A leucine sits on a short loop of our target, beside a glycine and a glutamine, with a largely hydrophobic stretch of strands next door. The protein is a T9SS type A sorting domain-containing protein from Psychroserpens, possibly just one domain of it.

Target sequence: MTYNGLINLLTLNSPRPIDTIEVFNMLGQRIIGVDSQNTIQNIDMSNVQSGAYIVMVSIGDQTKAIRVIKQ

The binder is a nanobody, which starts as: QVQLQESGGGLEQPGGSLRLSCATSGVTSNILVLGWYRQAPGKQRELVATFIGGRYPFYADFVEGRFTISRDNAKNTVYLQMNGLRPEDTAVYYCHAVRQLPGTRGVVEYWGQGTQVTVSS

The predicted pose of the binder on its target:
């Protein structure tokens, strides 16, 4: 699993189709939830405050947490 | 309100192990975050490991597989198993919780008093 965090766009790249993506701020509030069927998924971060976030990516029975920085 | 009480800190040698415990009590519904931060002298408090979204553990990169966060819901306790301790792990370790307030989008953070971990150099 790879990702690319831009100022306004988060791109997730996976070898298998992603089921869901959830973005949480560091206080555990969910700010974005996206259903996907894609191996590459873009997430619009334009309205997200700068700071650190945790991205939960679910694929099948597995979920992976990634820390990302929005600049 | 949520009350957090840490225990299990102490003095260890490099390569040693400690298990930290954080007992939680009070209002424990709607917990969004439950985990551990640390603060070394002269440094900012930093995330070590946490359960976020109530479900999955997240670890800071510096943990490098050495620490494991777990919970025992019957005892309302979260644990941090610390293996492969290094002198740079020396810090006060704080239990941290965030609760979402009912009917609003606001949250309240709670911190324990901290437990000292010292790893000799």
């Amino acid at each position: 699993m790879t990702y690319n965090g831009l100022i306004n766009l988060l791109t997730l790249n996976s070898p298998r189709p992603i089921d869901t993506i959830e973005v949480f701020n560091m206080l555990g509030q969910r700010i974005i939830g996206v259903d996907s069927q894609n191996t590459i998924q873009n997430i619009d971060m334009s309205n997200v405050q700068s700071g650190a976030y945790i991205v939960m990516v679910s694929i099948g029975d597995q979920t992976k947490a990634i820390r990302v920085i929005k600049q | 309100q949520v009350q957090l009480q840490e225990s299990g800190g102490g003095l260890e040698q490099p390569g040693g192990s400690l298990r930290l415990s954080c007992a939680t009590s009070g209002v424990t519904s709607n917990i969004l975050v439950l985990g551990w931060y640390r603060q070394a002298p002269g440094k900012q408090r930093e995330l070590v490991a946490t359960f976020i979204g109530g479900r999955y553990p997240f670890y800071a990169d510096f943990v490098e597989g050495r620490f494991t966060i777990s919970r025992d819901n019957a005892k309302n306790t979260v644990y941090l198993q610390m293996n492969g301790l290094r002198p740079e792990d020396t810090a006060v370790y704080y239990c941290h919780a965030v609760r979402q307030l009912p009917g609003t989008r606001g949250v309240v953070e709670y911190w324990g008093q901290g437990t000292q971990v010292t790893v000799s150099s």

Every structure and binding effect here is computed, and none is measured. Numbering runs sequentially along each chain, without an antibody scheme. Each round makes one or more swaps in the template, the best design so far.

At the outset, the nanobody's CDR1 and CDR3 loops gather around target Leu27, Gly28 and Gln29, while CDR2 lies across the strands.

Round 1 combines p.Tyr56His and p.Phe58Leu in CDR2 with p.Arg105Tyr in CDR3, and the predicted grip loosens sharply. In the template, binder Tyr56 rests on target Met56 and Thr63, Phe58 covers target Ile54, Ala65 and Arg67, and Arg105 makes a backbone hydrogen bond to target Gln29. The variant cannot be placed reliably, and no single swap can be blamed.

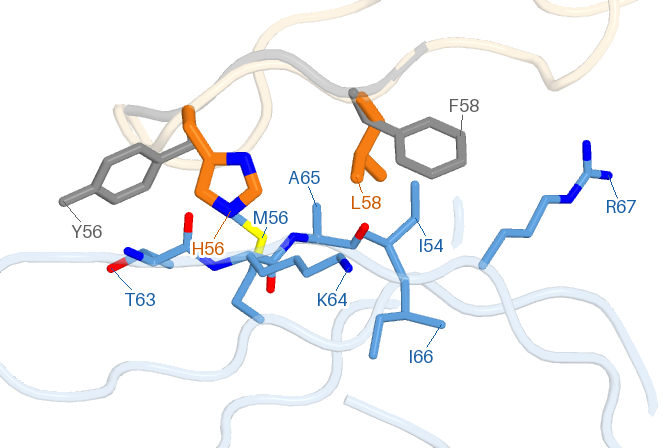
Swaps p.Phe58Leu and p.Tyr56His are laid onto the template's pose, with old side chains gray, new ones orange, and target residues including Ile54, Met56 and Thr63 blue. Dashes in these pictures mark polar contacts in a single prediction; only those that persist from model to model count as bonds in the text.

Round 2 introduces p.Val33Asn into CDR1, which improves predicted binding. Valine simply leans on target Leu27. Asparagine keeps that contact and hydrogen-bonds to the backbone of target Met26 and Leu27, a reminder that even a greasy loop offers polar partners. Elsewhere, binder Arg55 gains a salt bridge to target Glu22, which may also help. This variant becomes the template.

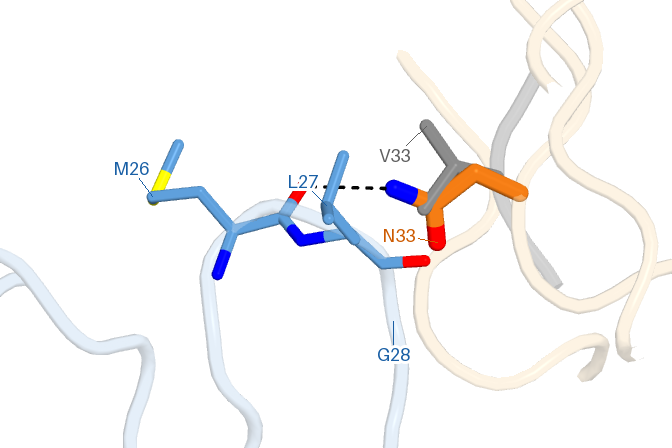
Swap p.Val33Asn is shown beside target Met26, Leu27 and Gly28.

Round 3 tries p.Leu32Phe in CDR1, and honestly, the prediction looks like a big step backward. The leucine fits against target Gly28 and Gln29, whereas the variant has no dependable pose. A rigid ring may be too bulky here.

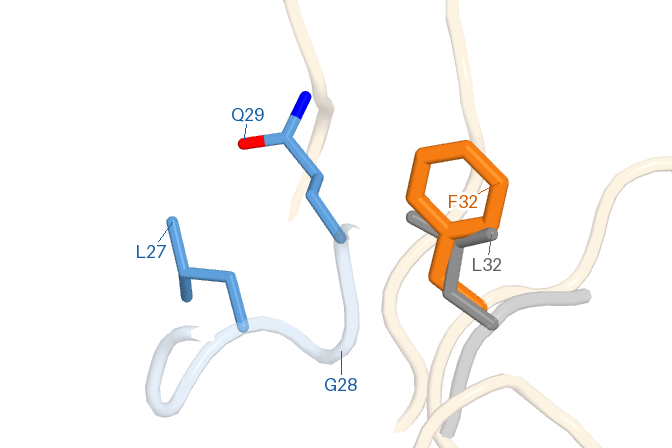
Swap p.Leu32Phe is shown with target Leu27, Gly28 and Gln29.

In round 4, after p.Arg55Lys in CDR2, modelled binding improves. Both side chains form a salt bridge with target Glu22, so the contacts don't explain the gain, though lysine's more compact charged tip may fit better. Lys55 joins the template.

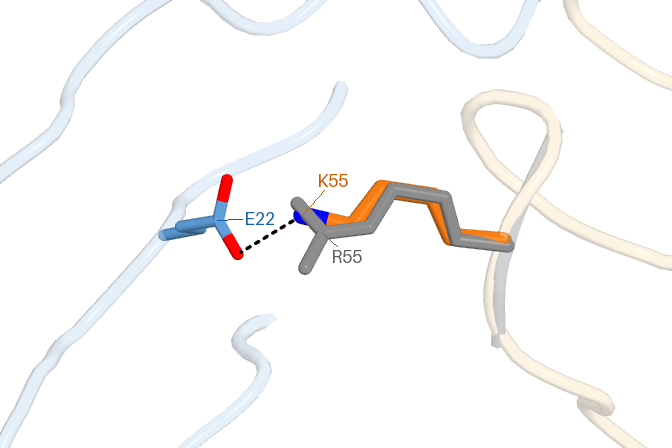
Swap p.Arg55Lys is shown opposite target Glu22.

With p.Phe58Ile in round 5, the predicted grip neither tightens nor loosens. Isoleucine still touches target Ile54 but gives up Ala65 and Arg67, suggesting that the ring's extra reach is dispensable. The template keeps phenylalanine.

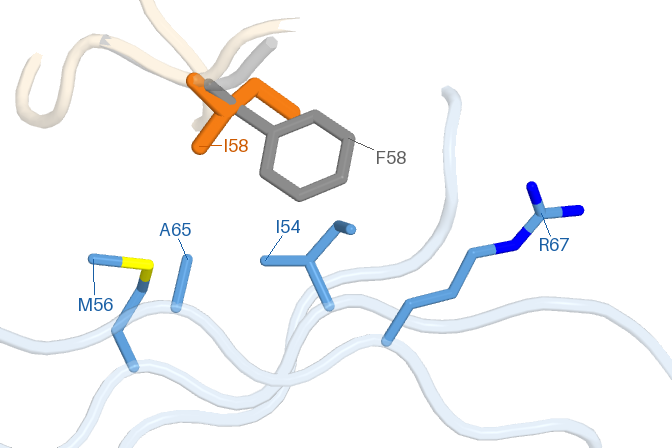
Swap p.Phe58Ile is shown near target Ile54, Ala65 and Arg67.

Round 6 introduces p.Ile52Leu and p.Lys55Tyr into CDR2 and p.Val98Asn into CDR3, severely impairing computed binding. In the template, binder Ile52 nestles among target Phe24, Gly28 and Ile54, Lys55 pairs with target Glu22, and Val98 touches target Leu27. Losing a charge and putting an amide beside a leucine could both hurt, but the swaps come together and yield no trustworthy pose.

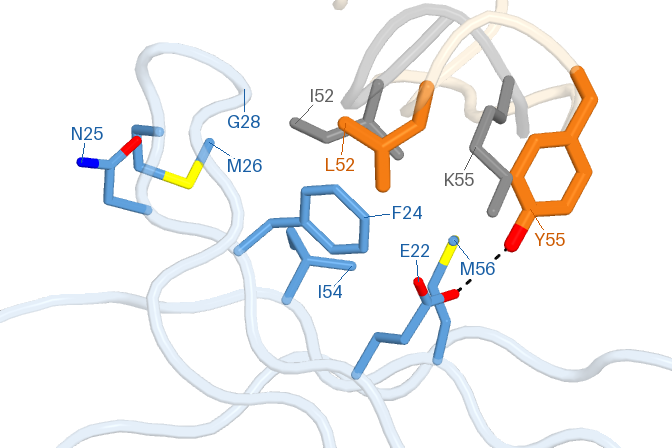
Swaps p.Ile52Leu and p.Lys55Tyr are shown with target Glu22, Phe24, Gly28 and Ile54.

Round 7 brings p.Arg105Ser, and the prediction looks like a wash. The backbone hydrogen bond to target Gln29 survives, which makes sense for a contact that seems not to need arginine's long side chain. Arg105 stays.

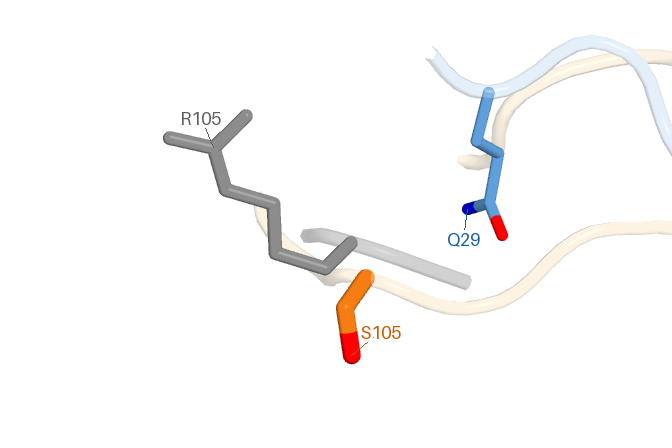
Swap p.Arg105Ser is shown beside target Gln29.

After round 8's p.Asn33Leu, p.Lys55Tyr and p.Tyr56Trp, predicted binding deteriorates badly. In the current template, binder Tyr56 hydrogen-bonds to target Glu22 and lies against Glu22, Phe24, Met56 and Thr63. The swaps remove its hydroxyl, the charge of Lys55 and the amide of Asn33 all at once. That plausibly strips away the polar anchors, although no reliable pose is available to check.

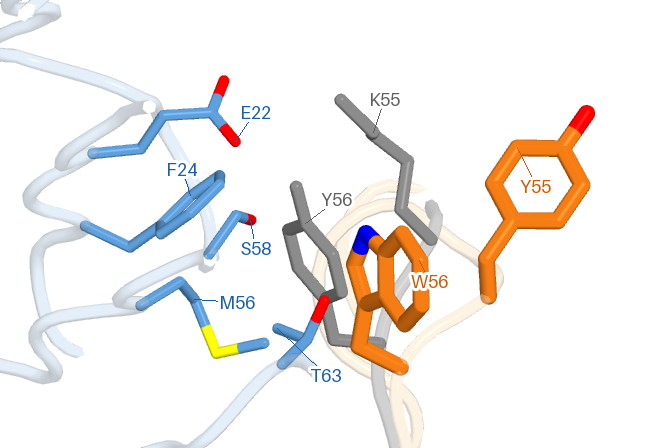
Swaps p.Tyr56Trp and p.Lys55Tyr are shown with target Glu22, Phe24, Met56 and Thr63.

Round 9 makes p.Val107Leu in CDR3, and the modelled grip loosens. The template's valine touches target Gln29, and leucine reaches Leu27 as well. However, binder Asn33 loses its hydrogen bond to the target's Leu27 backbone, and Arg105 loses its bond to target Gln29. The longer side chain may buy its extra contact by nudging its neighbors out of place.

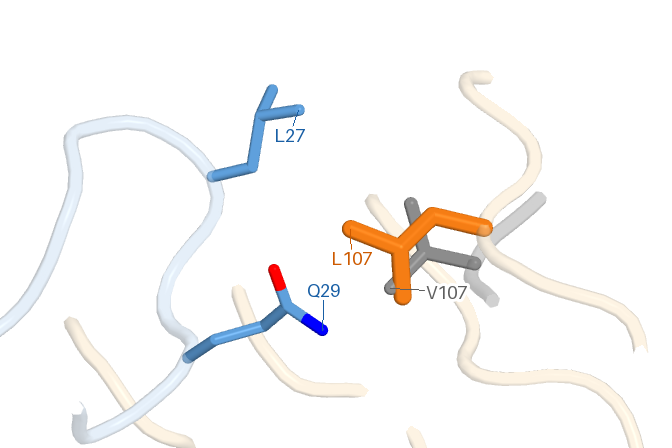
Swap p.Val107Leu is shown against target Leu27 and Gln29.

Introduced into CDR2 in round 10, p.Gly53Arg greatly impairs predicted binding. Glycine only grazes target Phe24 and Gly28, while arginine presses on Phe24 and hydrogen-bonds to the Gly28 backbone. Meanwhile, binder Ile52 lets go of target Gly28, and Lys55 and Tyr56 lose their polar links to target Glu22. Glycine's small size probably lets the whole loop settle close.

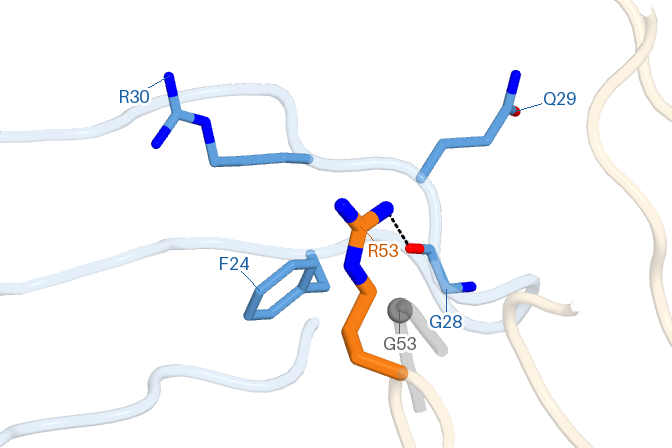
Swap p.Gly53Arg is shown with target Phe24, Gly28, Gln29 and Arg30.

Round 11 tests p.Glu109Gln in CDR3, and honestly, the computed result is a wash. Either residue rests on target Leu27, so the charge appears to matter little. The template is unchanged.

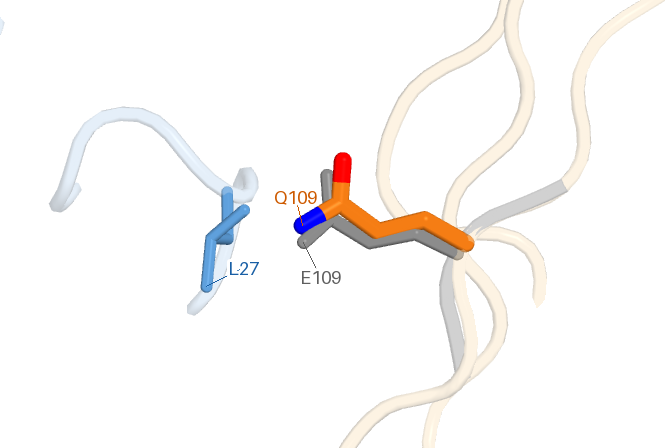
Swap p.Glu109Gln is shown next to target Leu27.

After p.Asn33Leu, p.Ile52Val and p.Tyr56Leu in round 12, expected binding deteriorates steeply. The pose shifts. Binder Leu33 touches target Leu27 and Gly28 but cannot make asparagine's hydrogen bonds, Val52 trades target Gly28 for Met56, and Leu56 retains only target Met56 and Thr63. The Lys55 salt bridge goes too. Hydrophobic contact alone seems a poor substitute, though the swaps' separate effects are unknown.

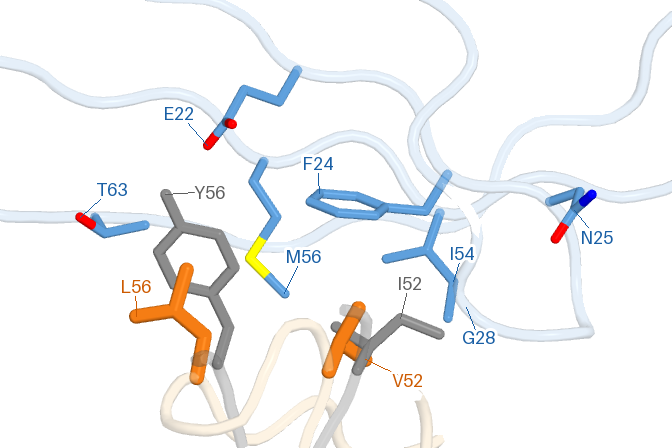
Swaps p.Ile52Val and p.Tyr56Leu are shown among target Glu22, Phe24, Ile54, Met56 and Thr63.

In round 13, the predicted grip of the p.Leu32Tyr variant loosens dramatically. Tyrosine meets target Gly28 and Gln29 just as leucine does, but binder Arg105 loses its backbone bond to Gln29. Together with the phenylalanine result, this suggests that position 32 has little room for an aromatic ring.

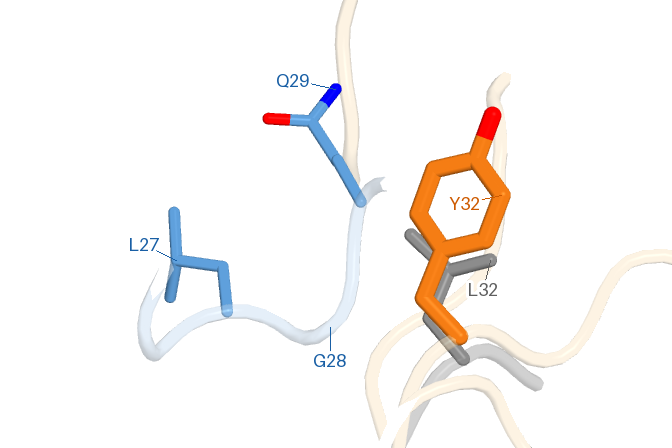
Swap p.Leu32Tyr is shown beside target Leu27, Gly28 and Gln29.

Round 14 introduces p.Phe58Gly, which heavily impairs modelled binding. No side chain remains to cover target Ile54, Ala65 or Arg67, and no convincing pose emerges. Since isoleucine is tolerated, the likely need is some hydrophobic bulk against Ile54, though glycine may also make the backbone too floppy.

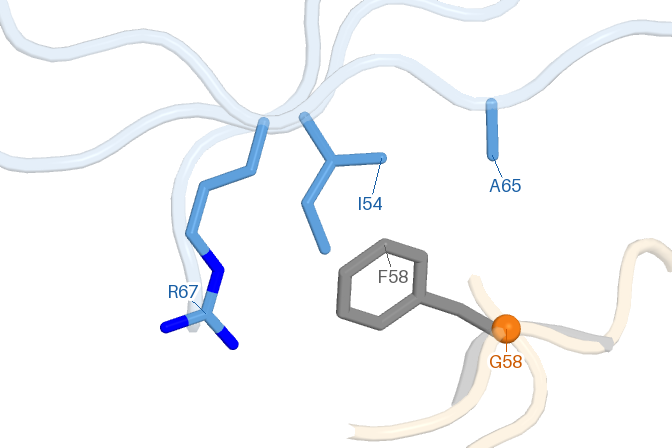
Swap p.Phe58Gly is laid onto the template's pose near target Ile54, Ala65 and Arg67.

Round 15 combines p.Phe58Ile, p.Gly106Ser and p.Glu109Gln, and the prediction looks like an improvement. Binder Ile58 keeps only target Ile54, Gln109 stays on target Leu27, and position 106 in CDR3 makes no lasting contact before or after. Binder Asn33 even loses its bond to the Leu27 backbone, so the contacts don't account for the gain. The swaps at 58 and 109 are each neutral alone, but serine is untested alone, so the cause could be serine or the combination. All three enter the template.

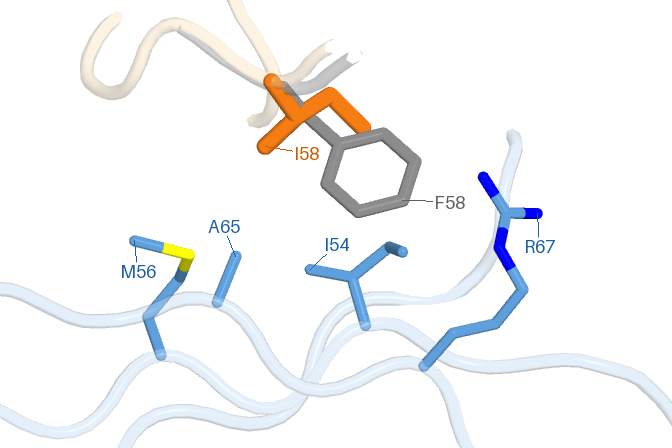
Swap p.Phe58Ile is shown with target Ile54, Met56, Ala65 and Arg67.

After p.Tyr56Val in round 16, computed binding deteriorates sharply. Valine still touches target Met56 and Thr63 but loses Phe24 and Glu22, hydrogen bond included. Binder Ile52 moves from target Gly28 to Met56, and Lys55 picks up target Phe24 and Met56, apparently without making up for tyrosine's reach and hydroxyl.

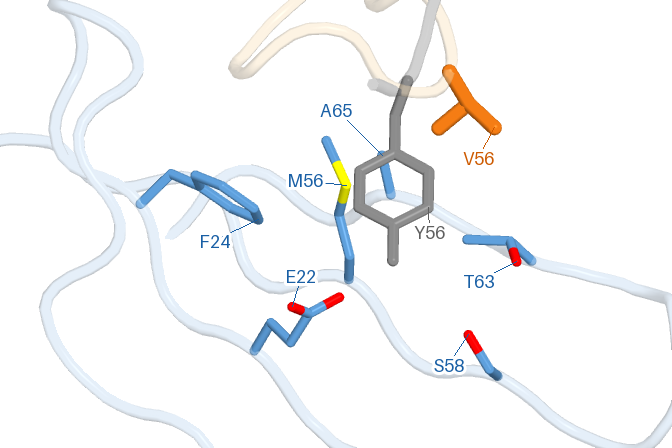
Swap p.Tyr56Val is shown with target Glu22, Phe24, Met56 and Thr63.

Round 17 makes p.Ile52Tyr, p.Gly53Lys and p.Val107Asn, and the predicted grip loosens greatly. Larger residues replace Ile52 and Gly53 beside target Phe24 and Gly28, and an amide replaces the valine on target Gln29. Crowding in CDR2 would echo round 10, but with combined swaps and no reliable pose, that remains a guess.

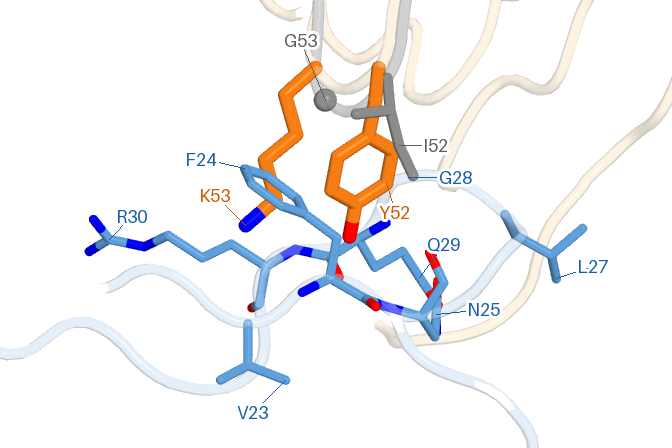
Swaps p.Ile52Tyr and p.Gly53Lys are laid onto the template's pose near target Phe24, Gly28 and Gln29.

The best design is the one from round 15, carrying p.Val33Asn, p.Arg55Lys, p.Phe58Ile, p.Gly106Ser and p.Glu109Gln. It is predicted to bind far better than the start, with moderate confidence in the modelled interface.

Final sequence: QVQLQESGGGLEQPGGSLRLSCATSGVTSNILNLGWYRQAPGKQRELVATFIGGKYPIYADFVEGRFTISRDNAKNTVYLQMNGLRPEDTAVYYCHAVRQLPGTRSVVQYWGQGTQVTVSS

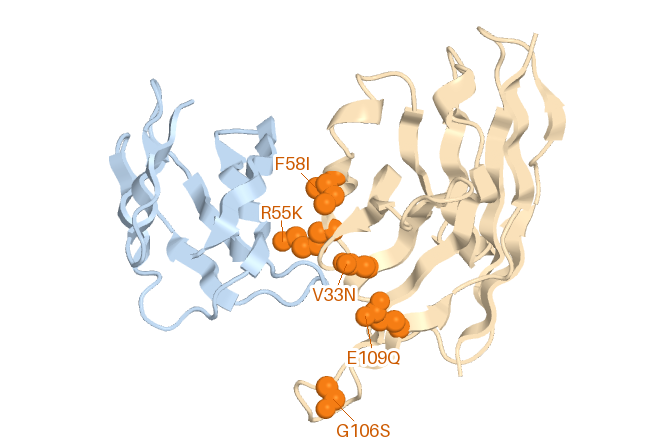
The final complex is shown with the target pale blue, the binder pale orange, and side chains that differ from the start as orange spheres.

So what does this target want? On its strands, the predictions favor a CDR2 that mixes hydrophobic packing with polar links to target Glu22. That means isoleucine at binder position 52 against target Phe24 and Ile54, lysine at 55 for the salt bridge, tyrosine at 56 for both ring and hydroxyl, and isoleucine or phenylalanine at 58 over target Ile54.

Around the target's Leu27 loop, they favor asparagine at binder position 33 to bond with the backbone, surrounded by modest hydrophobic side chains: Leu32, Val107 and Val98, the last never varied alone. Binder position 105 tolerates serine, and 109 takes glutamate or glutamine. The predictions argue against aromatic rings at 32, a long side chain in place of Gly53, leucine at 107, a small aliphatic residue at 56 and glycine at 58. Be wary of a new contact that costs the bonds to target Glu22 or Gln29.